# Designing a minibinder against an HTH cro/C1-type domain-containing protein

Target sequence: MKMFNPPHPGEIIADSLEELGLGIRDLARALNVAPSTVQRLVSCKAAVTPEMAIKLSQVLGSSPRLWLKLQETYSLDKAEKTVDISKLTPLFKSAHVSHT

Starting binder sequence: SERREILRLFARLIRAALRAAREARRAGDGARYKRWRRKWDRRMSWFESFADDEDLDWLERRLERQ

Computed backbone of the complex, before any changes:
């Protein structure tokens, strides 16, 4: 499935904080991490790691896999727009590639 | 599935933005209305990034409920 403009998980986290009336330091305390860690996350400068996904699921809800899927979808979309594959040659020929 | 869980989360956020925009409009607060309308639009684009036509129909029905 191709995503059109998937959000960075940090956008959803920032949106949740605003809805709760909470700030960076409140979330950092709840997650037991430094405020700078949360700042980088809500500014979309840091990826959600598996450890962070577990913490986020406990503190903000949902599941660790939801948070990881959001990160995966964002990261893949960004990489597809920046990674140059024109110099890469497949080692395997698929039916779609070799017969078109 | 993670996809359905994501869509349900986004639907809740969309509904919250719609309610907030309606409240701002009733209060005559144009700045707050514009802010929540932009949030609604952004949250809709998040939903549409994961949704098929059935999911869009599902969302429409959910937004109509009171």
């Amino acid at each position: 499935m191709k995503m059109f403009n998937p959000p960075h998980p940090g956008e959803i986290i920032a949106d949740s904080l605003e809805e709760l009336g909470l700030g960076i330091r409140d979330l950092a305390r709840a997650l037991n991490v430094a405020p700078s860690t949360v700042q980088r996350l809500v500014s979309c400068k840091a990826a959600v790691t598996p450890e962070m996904a577990i913490k986020l699921s406990q503190v903000l809800g949902s599941s660790p896999r939801l948070w990881l899927k959001l990160q995966e979808t964002y990261s893949l979309d960004k990489a597809e727009k920046t990674v140059d594959i024109s110099k890469l040659t497949p080692l395997f020929k698929s039916a779609h590639v070799s017969h078109t | 599935s993670e996809r359905r869980e994501i869509l349900r989360l986004f639907a809740r956020l969309i509904r919250a933005a719609l309610r907030a925009a309606r409240e701002a409009r009733r209060a005559g607060d144009g700045a707050r209305y514009k802010r929540w309308r932009r949030k609604w639009d952004r949250r809709m684009s998040w939903f549409e990034s994961f949704a098929d036509d059935e999911d869009l129909d599902w969302l429409e029905r959910r937004l109509e409920r009171q």

Every structure and outcome here is a computed prediction, not a laboratory measurement.

## The start of binder helix 1 and the end of helix 2

What happens when binder Arg3 changes to Lys? Predicted affinity falls, so the starting design remains the current lead. Neither side chain keeps a contact with the target. Small rearrangements occur elsewhere, including loss of the hydrogen bond from binder Ser49 to target Asn5, but they do not clearly explain the result.

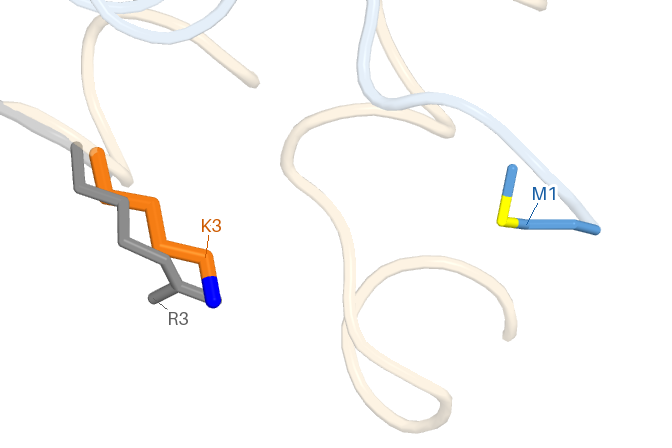
Arg3 to Lys near target Met1, with the old side chain gray, the new one orange and the target blue. Here and below, any dashes link polar atoms that lie close in one sampled model; the text follows the consensus of the predictions, so the two can differ.

How does the binder fare with Arg43 to Asp and Ser49 to Glu? The predicted effect is strongly negative. Arg43 formed a salt bridge with target Asp15, and Ser49 hydrogen-bonded to the backbone of target Asn5. The variant cannot be placed reliably. Repulsion between Asp43 and target Asp15 is plausible, though either substitution could be responsible.

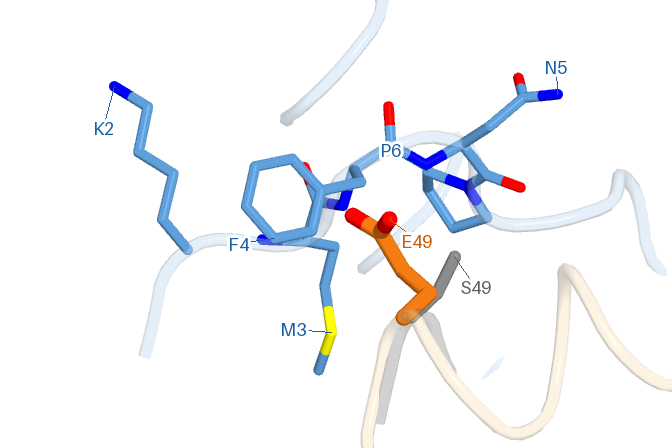
Ser49 to Glu, overlaid on the earlier pose, with target residues Lys2 through Pro6.

What does Phe50 to Pro do? It is predicted to impair binding. The ring rested against target Pro6 and Thr73, whereas proline makes no lasting contact and the binder shifts position. Lost packing and proline's tendency to disrupt helices may both contribute.

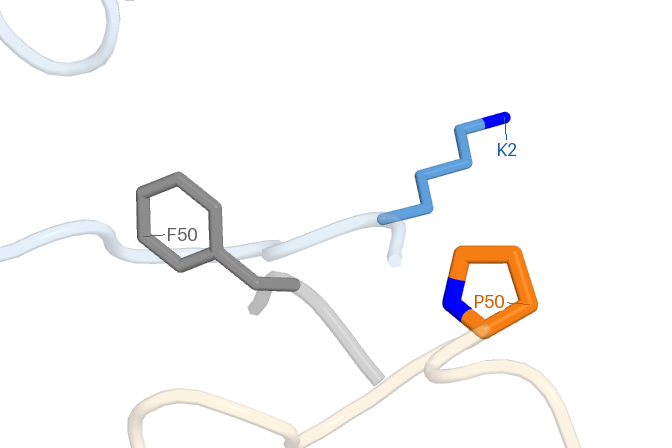
Phe50 to Pro near target Lys2, with the old binder overlaid on the new pose.

What about Glu48 to Arg? Predicted binding hardly changes, and the substitution is not kept. Glutamate had no regular partner and arginine only grazes target Lys2, so charge seems to matter little here.

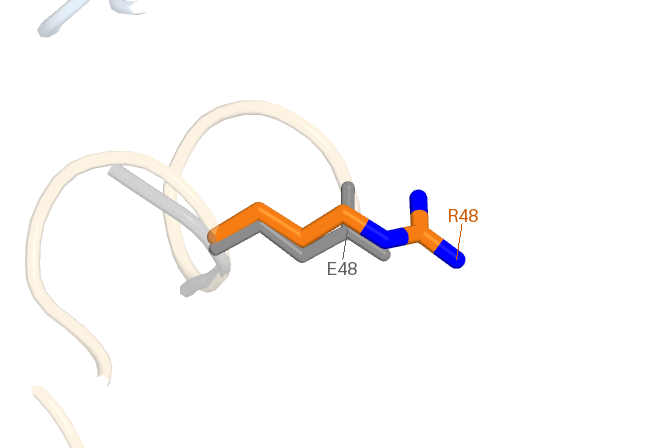
Glu48 to Arg, with no target residue close enough to draw.

What follows from Ile6 to Val with Arg43 to Lys? Predicted affinity drops. Val6 still meets target Leu66 and Leu70 but no longer reaches Lys69, while Lys43 preserves the salt bridge to target Asp15. Reduced packing or altered bridge geometry could account for the loss.

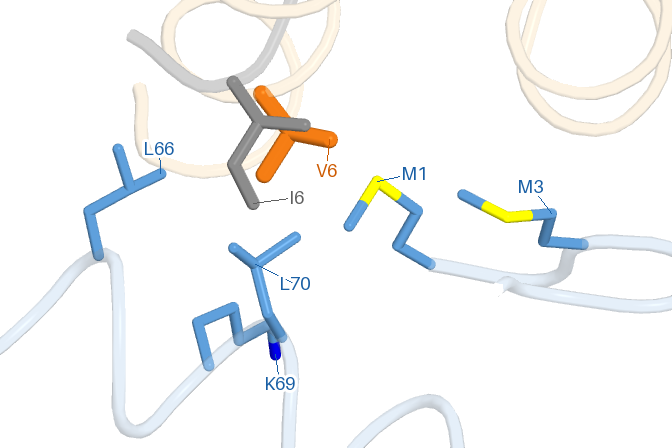
Ile6 to Val among target Leu66, Lys69 and Leu70.

How does Ser49 to Val fare? It is predicted to improve binding, and this design becomes the current lead. Serine's hydrogen bond to the target Asn5 backbone gives way to packing against target Phe4 and Pro6. Those two nonpolar rings probably suit a small hydrophobic neighbor better than a hydroxyl group.

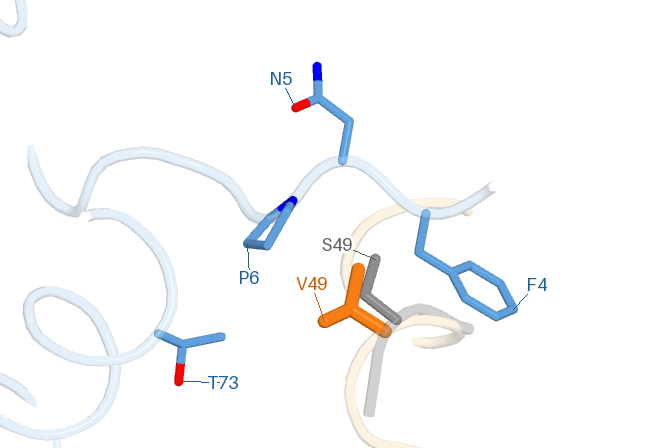
Ser49 to Val with target Phe4, Asn5, Pro6 and Thr73.

## Around the target's acidic helix

What comes of Arg35 to Tyr with Glu48 to Arg? Predicted affinity rises, and both join the current lead. Arg35 had no stable contact, but Tyr35 lies against target Glu18 and hydrogen-bonds to it. Binder position 48 touches target Phe4 before and after. Tyrosine is the likelier contributor, since Arg48 alone was neutral earlier, although that design lacked Val49.

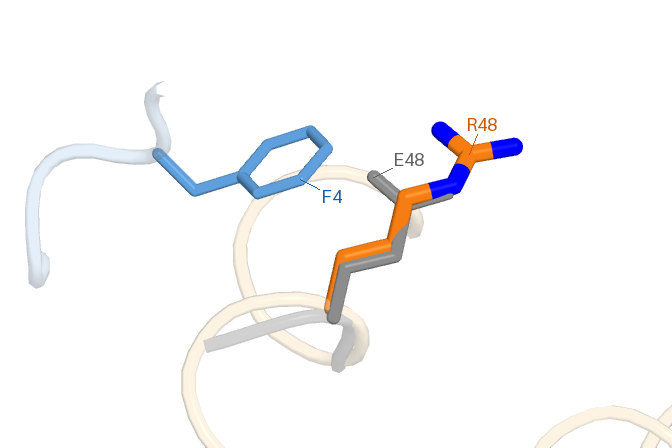
Glu48 to Arg beside target Phe4.

And Leu13 to Phe with Trp36 to Lys? The predicted effect is negative. Position 13 trades a faint contact with target Glu19 for equally faint ones with Ile12 and Ser16. Lys36 loses tryptophan's packing against target Glu18 and forms no salt bridge in return. Either that loss or the added bulk at 13 may be the cause.

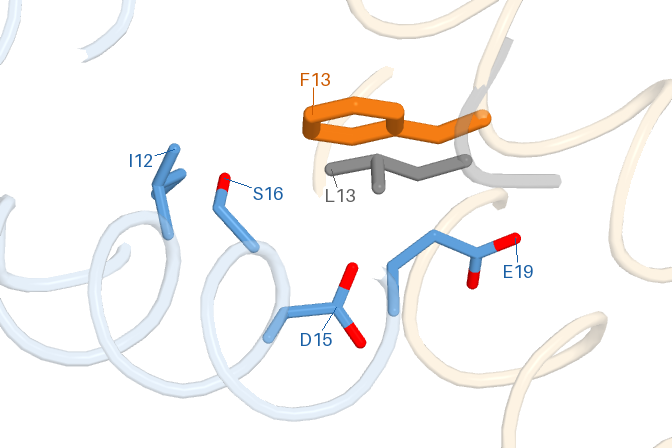
Leu13 to Phe with target Ile12, Asp15, Ser16 and Glu19.

What does Arg43 to Asn do? Predicted affinity falls sharply. Arginine both packed against target Asp15 and paired with its charge, while the shorter, neutral asparagine scarcely reaches it. This single substitution suggests that a long, positive side chain matters here.

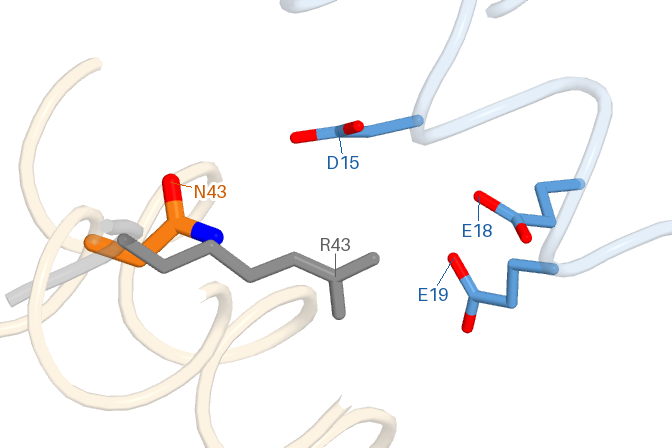
Arg43 to Asn with target Asp15, Glu18 and Glu19.

How about Asp41 to Arg? The predicted effect is neutral, and the current lead stands. Neither residue engages the target, so adding positive charge to this binder helix is apparently not enough in itself.

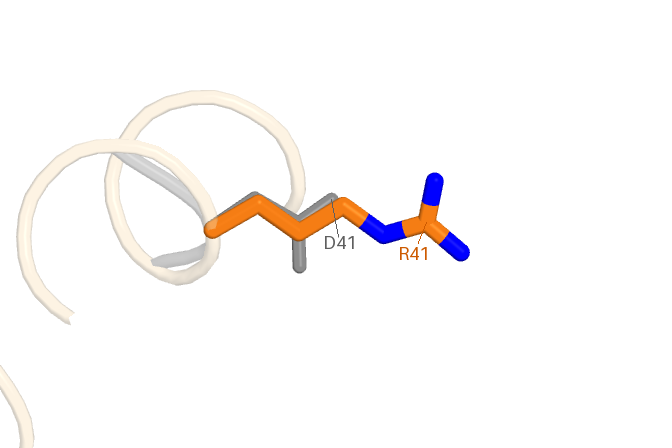
Asp41 to Arg, with no target residue within drawing range.

What happens with Arg42 to Glu? Predicted affinity stays about level, and Arg42 is retained. Its salt bridge with target Glu11 is replaced by a negative charge near target Glu11 and Asp15. Repulsion would be expected, so the contacts do not explain this tolerance.

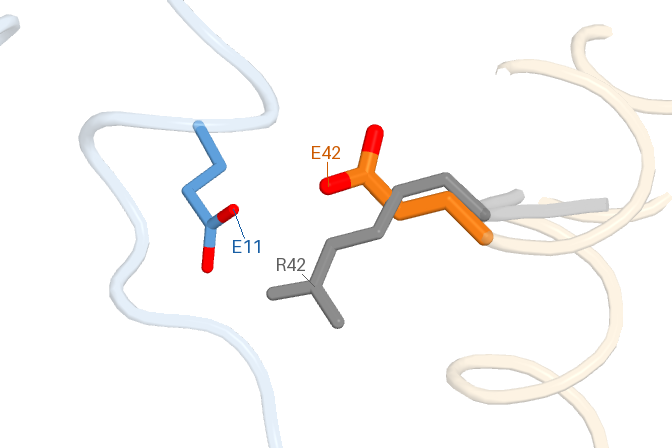
Arg42 to Glu beside target Glu11.

What of Ala24 to Gly with Arg42 to Lys? Binding is predicted to be much the same, and neither is adopted. Lysine maintains the salt bridge with target Glu11, and position 24 has no target partner in either form.

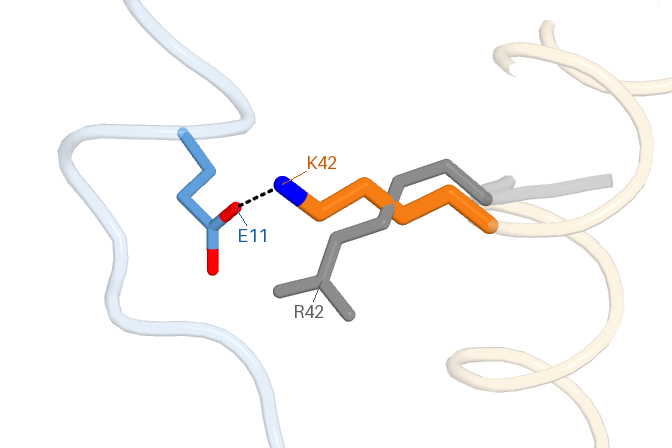
Arg42 to Lys next to target Glu11.

## The hydrophobic patch and the surrounding binder scaffold

How do Glu2 to Val and Phe50 to Tyr fare together? The predicted effect is positive, making this design the current lead. Val2 lies against target Arg65 and Lys69, as glutamate did. Tyr50 preserves the ring's packing with target Leu70 and Thr73 and adds a hydrogen bond to Thr73. That bond may help, but neither substitution is tested alone.

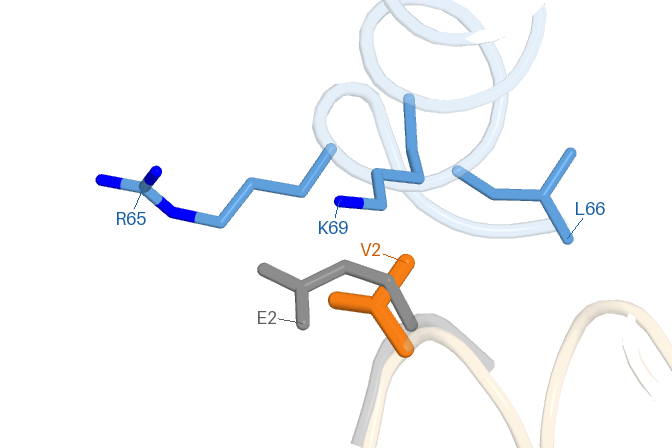
Glu2 to Val with target Arg65, Leu66 and Lys69.

What does Ala20 to Gly do? It leaves predicted binding essentially unchanged and is not carried forward. Neither residue contacts the target, and the helix seems to tolerate the more flexible glycine.

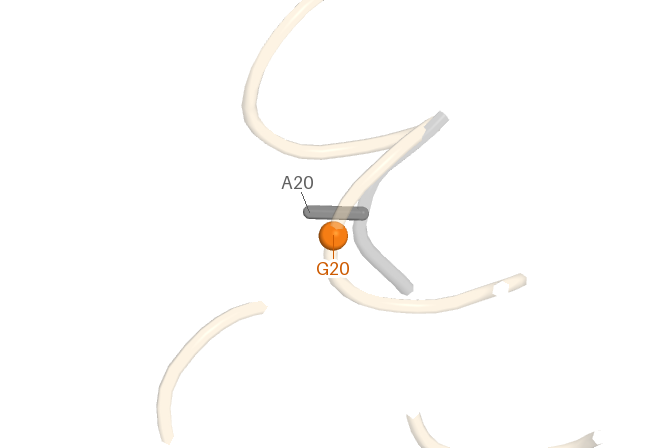
Ala20 to Gly, with no target residue near enough to show.

What about Arg15 to Lys with Gly30 to Pro? No appreciable change is predicted, so the current lead stays. Both binder positions lack persistent target contacts before and after. Binder Ser45 gains a contact with target Phe4, without evident benefit.

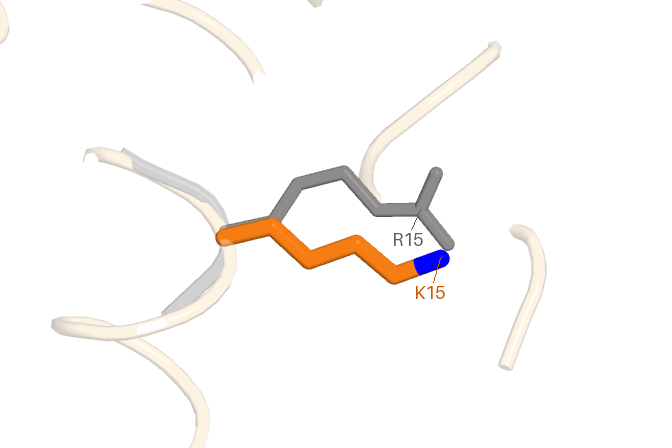
Arg15 to Lys, with no target residue close enough to appear.

How does Phe10 to Leu fare? Predicted affinity holds roughly steady, and Phe10 stays. The ring packed against target Ile12 and Leu70, whereas leucine only brushes Ile12. New contacts from binder Leu9, Leu13 and Ala16 may compensate. The hydrogen bond from Tyr50 to target Thr73 also disappears, suggesting that it is not essential.

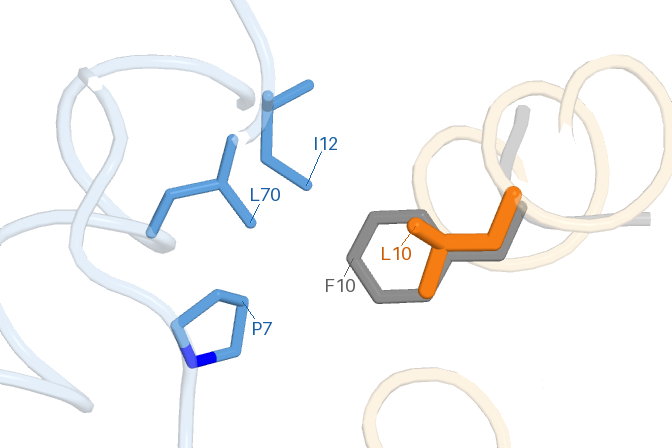
Phe10 to Leu among target Pro7, Ile12 and Leu70.

And Leu56 to Glu? The predicted effect is negligible, and leucine is kept. This position in binder helix 3 does not engage the target with either side chain.

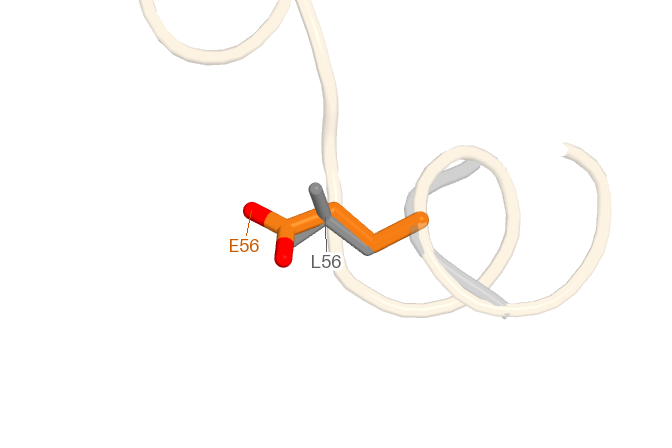
Leu56 to Glu, with no target residue in drawing range.

What results from Leu9 to Val with Phe10 to Ala? The pair is predicted to impair binding. Leu9 sat against target Leu66, but valine only skims that residue, Ile12 and Ser62. Ala10 loses the ring's contacts with target Ile12 and Leu70. Shrinking both side chains probably leaves this nonpolar surface poorly covered.

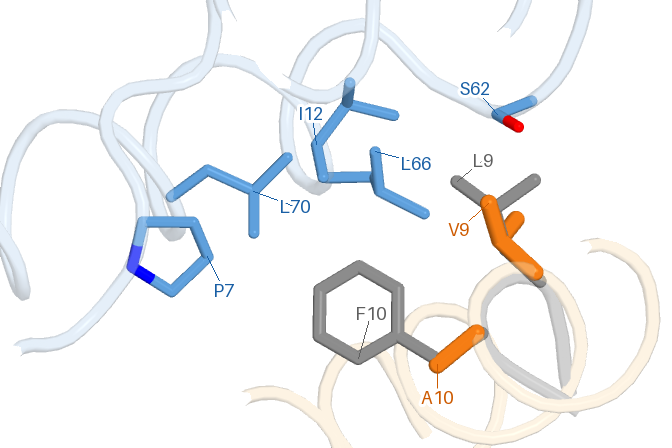
Leu9 to Val and Phe10 to Ala with target Pro7, Ile12, Ser62, Leu66 and Leu70.

What happens with Trp36 to Arg and Tyr50 to Leu? Predicted affinity falls steeply. Arg36 replaces packing against target Glu18 with a salt bridge, while Leu50 loses tyrosine's contacts with target Leu70 and Thr73. Binder Phe10, Arg48 and Val49 also lose packing. Removing either aromatic ring could contribute.

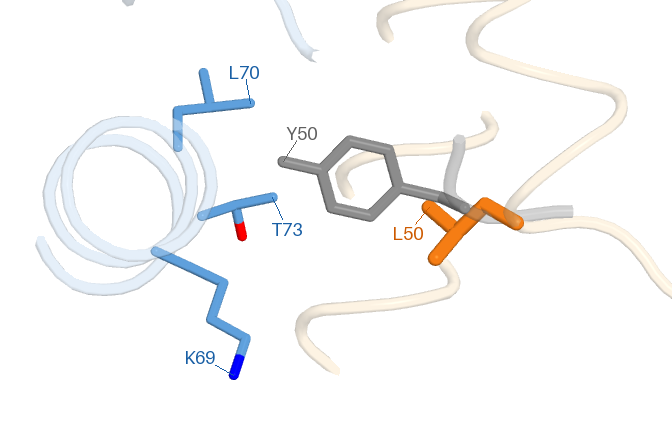
Tyr50 to Leu with target Lys69, Leu70 and Thr73.

## The whole interface

The best design carries Glu2 to Val, Arg35 to Tyr, Glu48 to Arg, Ser49 to Val and Phe50 to Tyr. Its interface is confidently modelled, and it is predicted to bind far better than the starting design.

Final binder sequence: SVRREILRLFARLIRAALRAAREARRAGDGARYKYWRRKWDRRMSWFRVYADDEDLDWLERRLERQ

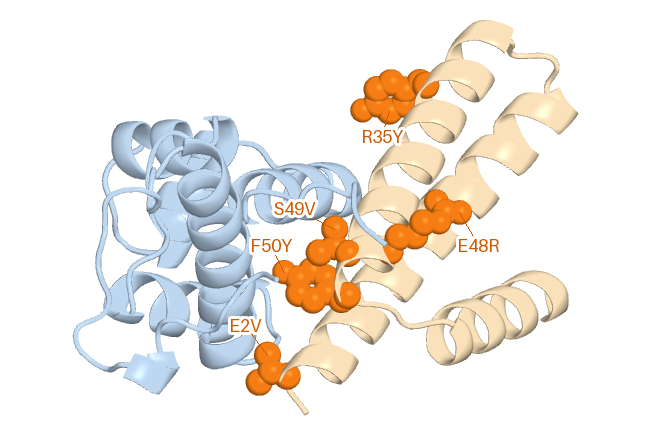
The final complex, with the target pale blue, the binder pale orange and side chains that differ from the start as orange spheres.

The predictions favor a binder that covers the target's nonpolar surface. Binder Ile6, Leu9 and Phe10 supply sizeable hydrophobic side chains for target Ile12, Leu66 and Leu70, with leucine tolerated at 10. Position 49 favors a small hydrophobic residue against target Phe4 and Pro6, and position 50 appears to favor an aromatic ring against target Leu70 and Thr73. Binder Trp46 spans target Pro7, Glu11, Ile12 and Asp15, and binder Glu5 hydrogen-bonds to target Ser63, though neither is varied.

Along the target's acidic helix, the predictions favor a long, positive residue at binder position 43, best supported as arginine, facing target Asp15 and Glu19. Binder Lys39 adds salt bridges, and Tyr35 and Trp36 set their rings against target Glu18. Charge at binder positions 41, 42 and 48 appears to matter little.

The predictions argue against a short neutral or acidic residue at 43, proline at 50, lysine at 3, and shrinking 9 and 10 together. Every design that removes the ring at 36 or 50 also has lower predicted affinity, although position 36 is never changed alone.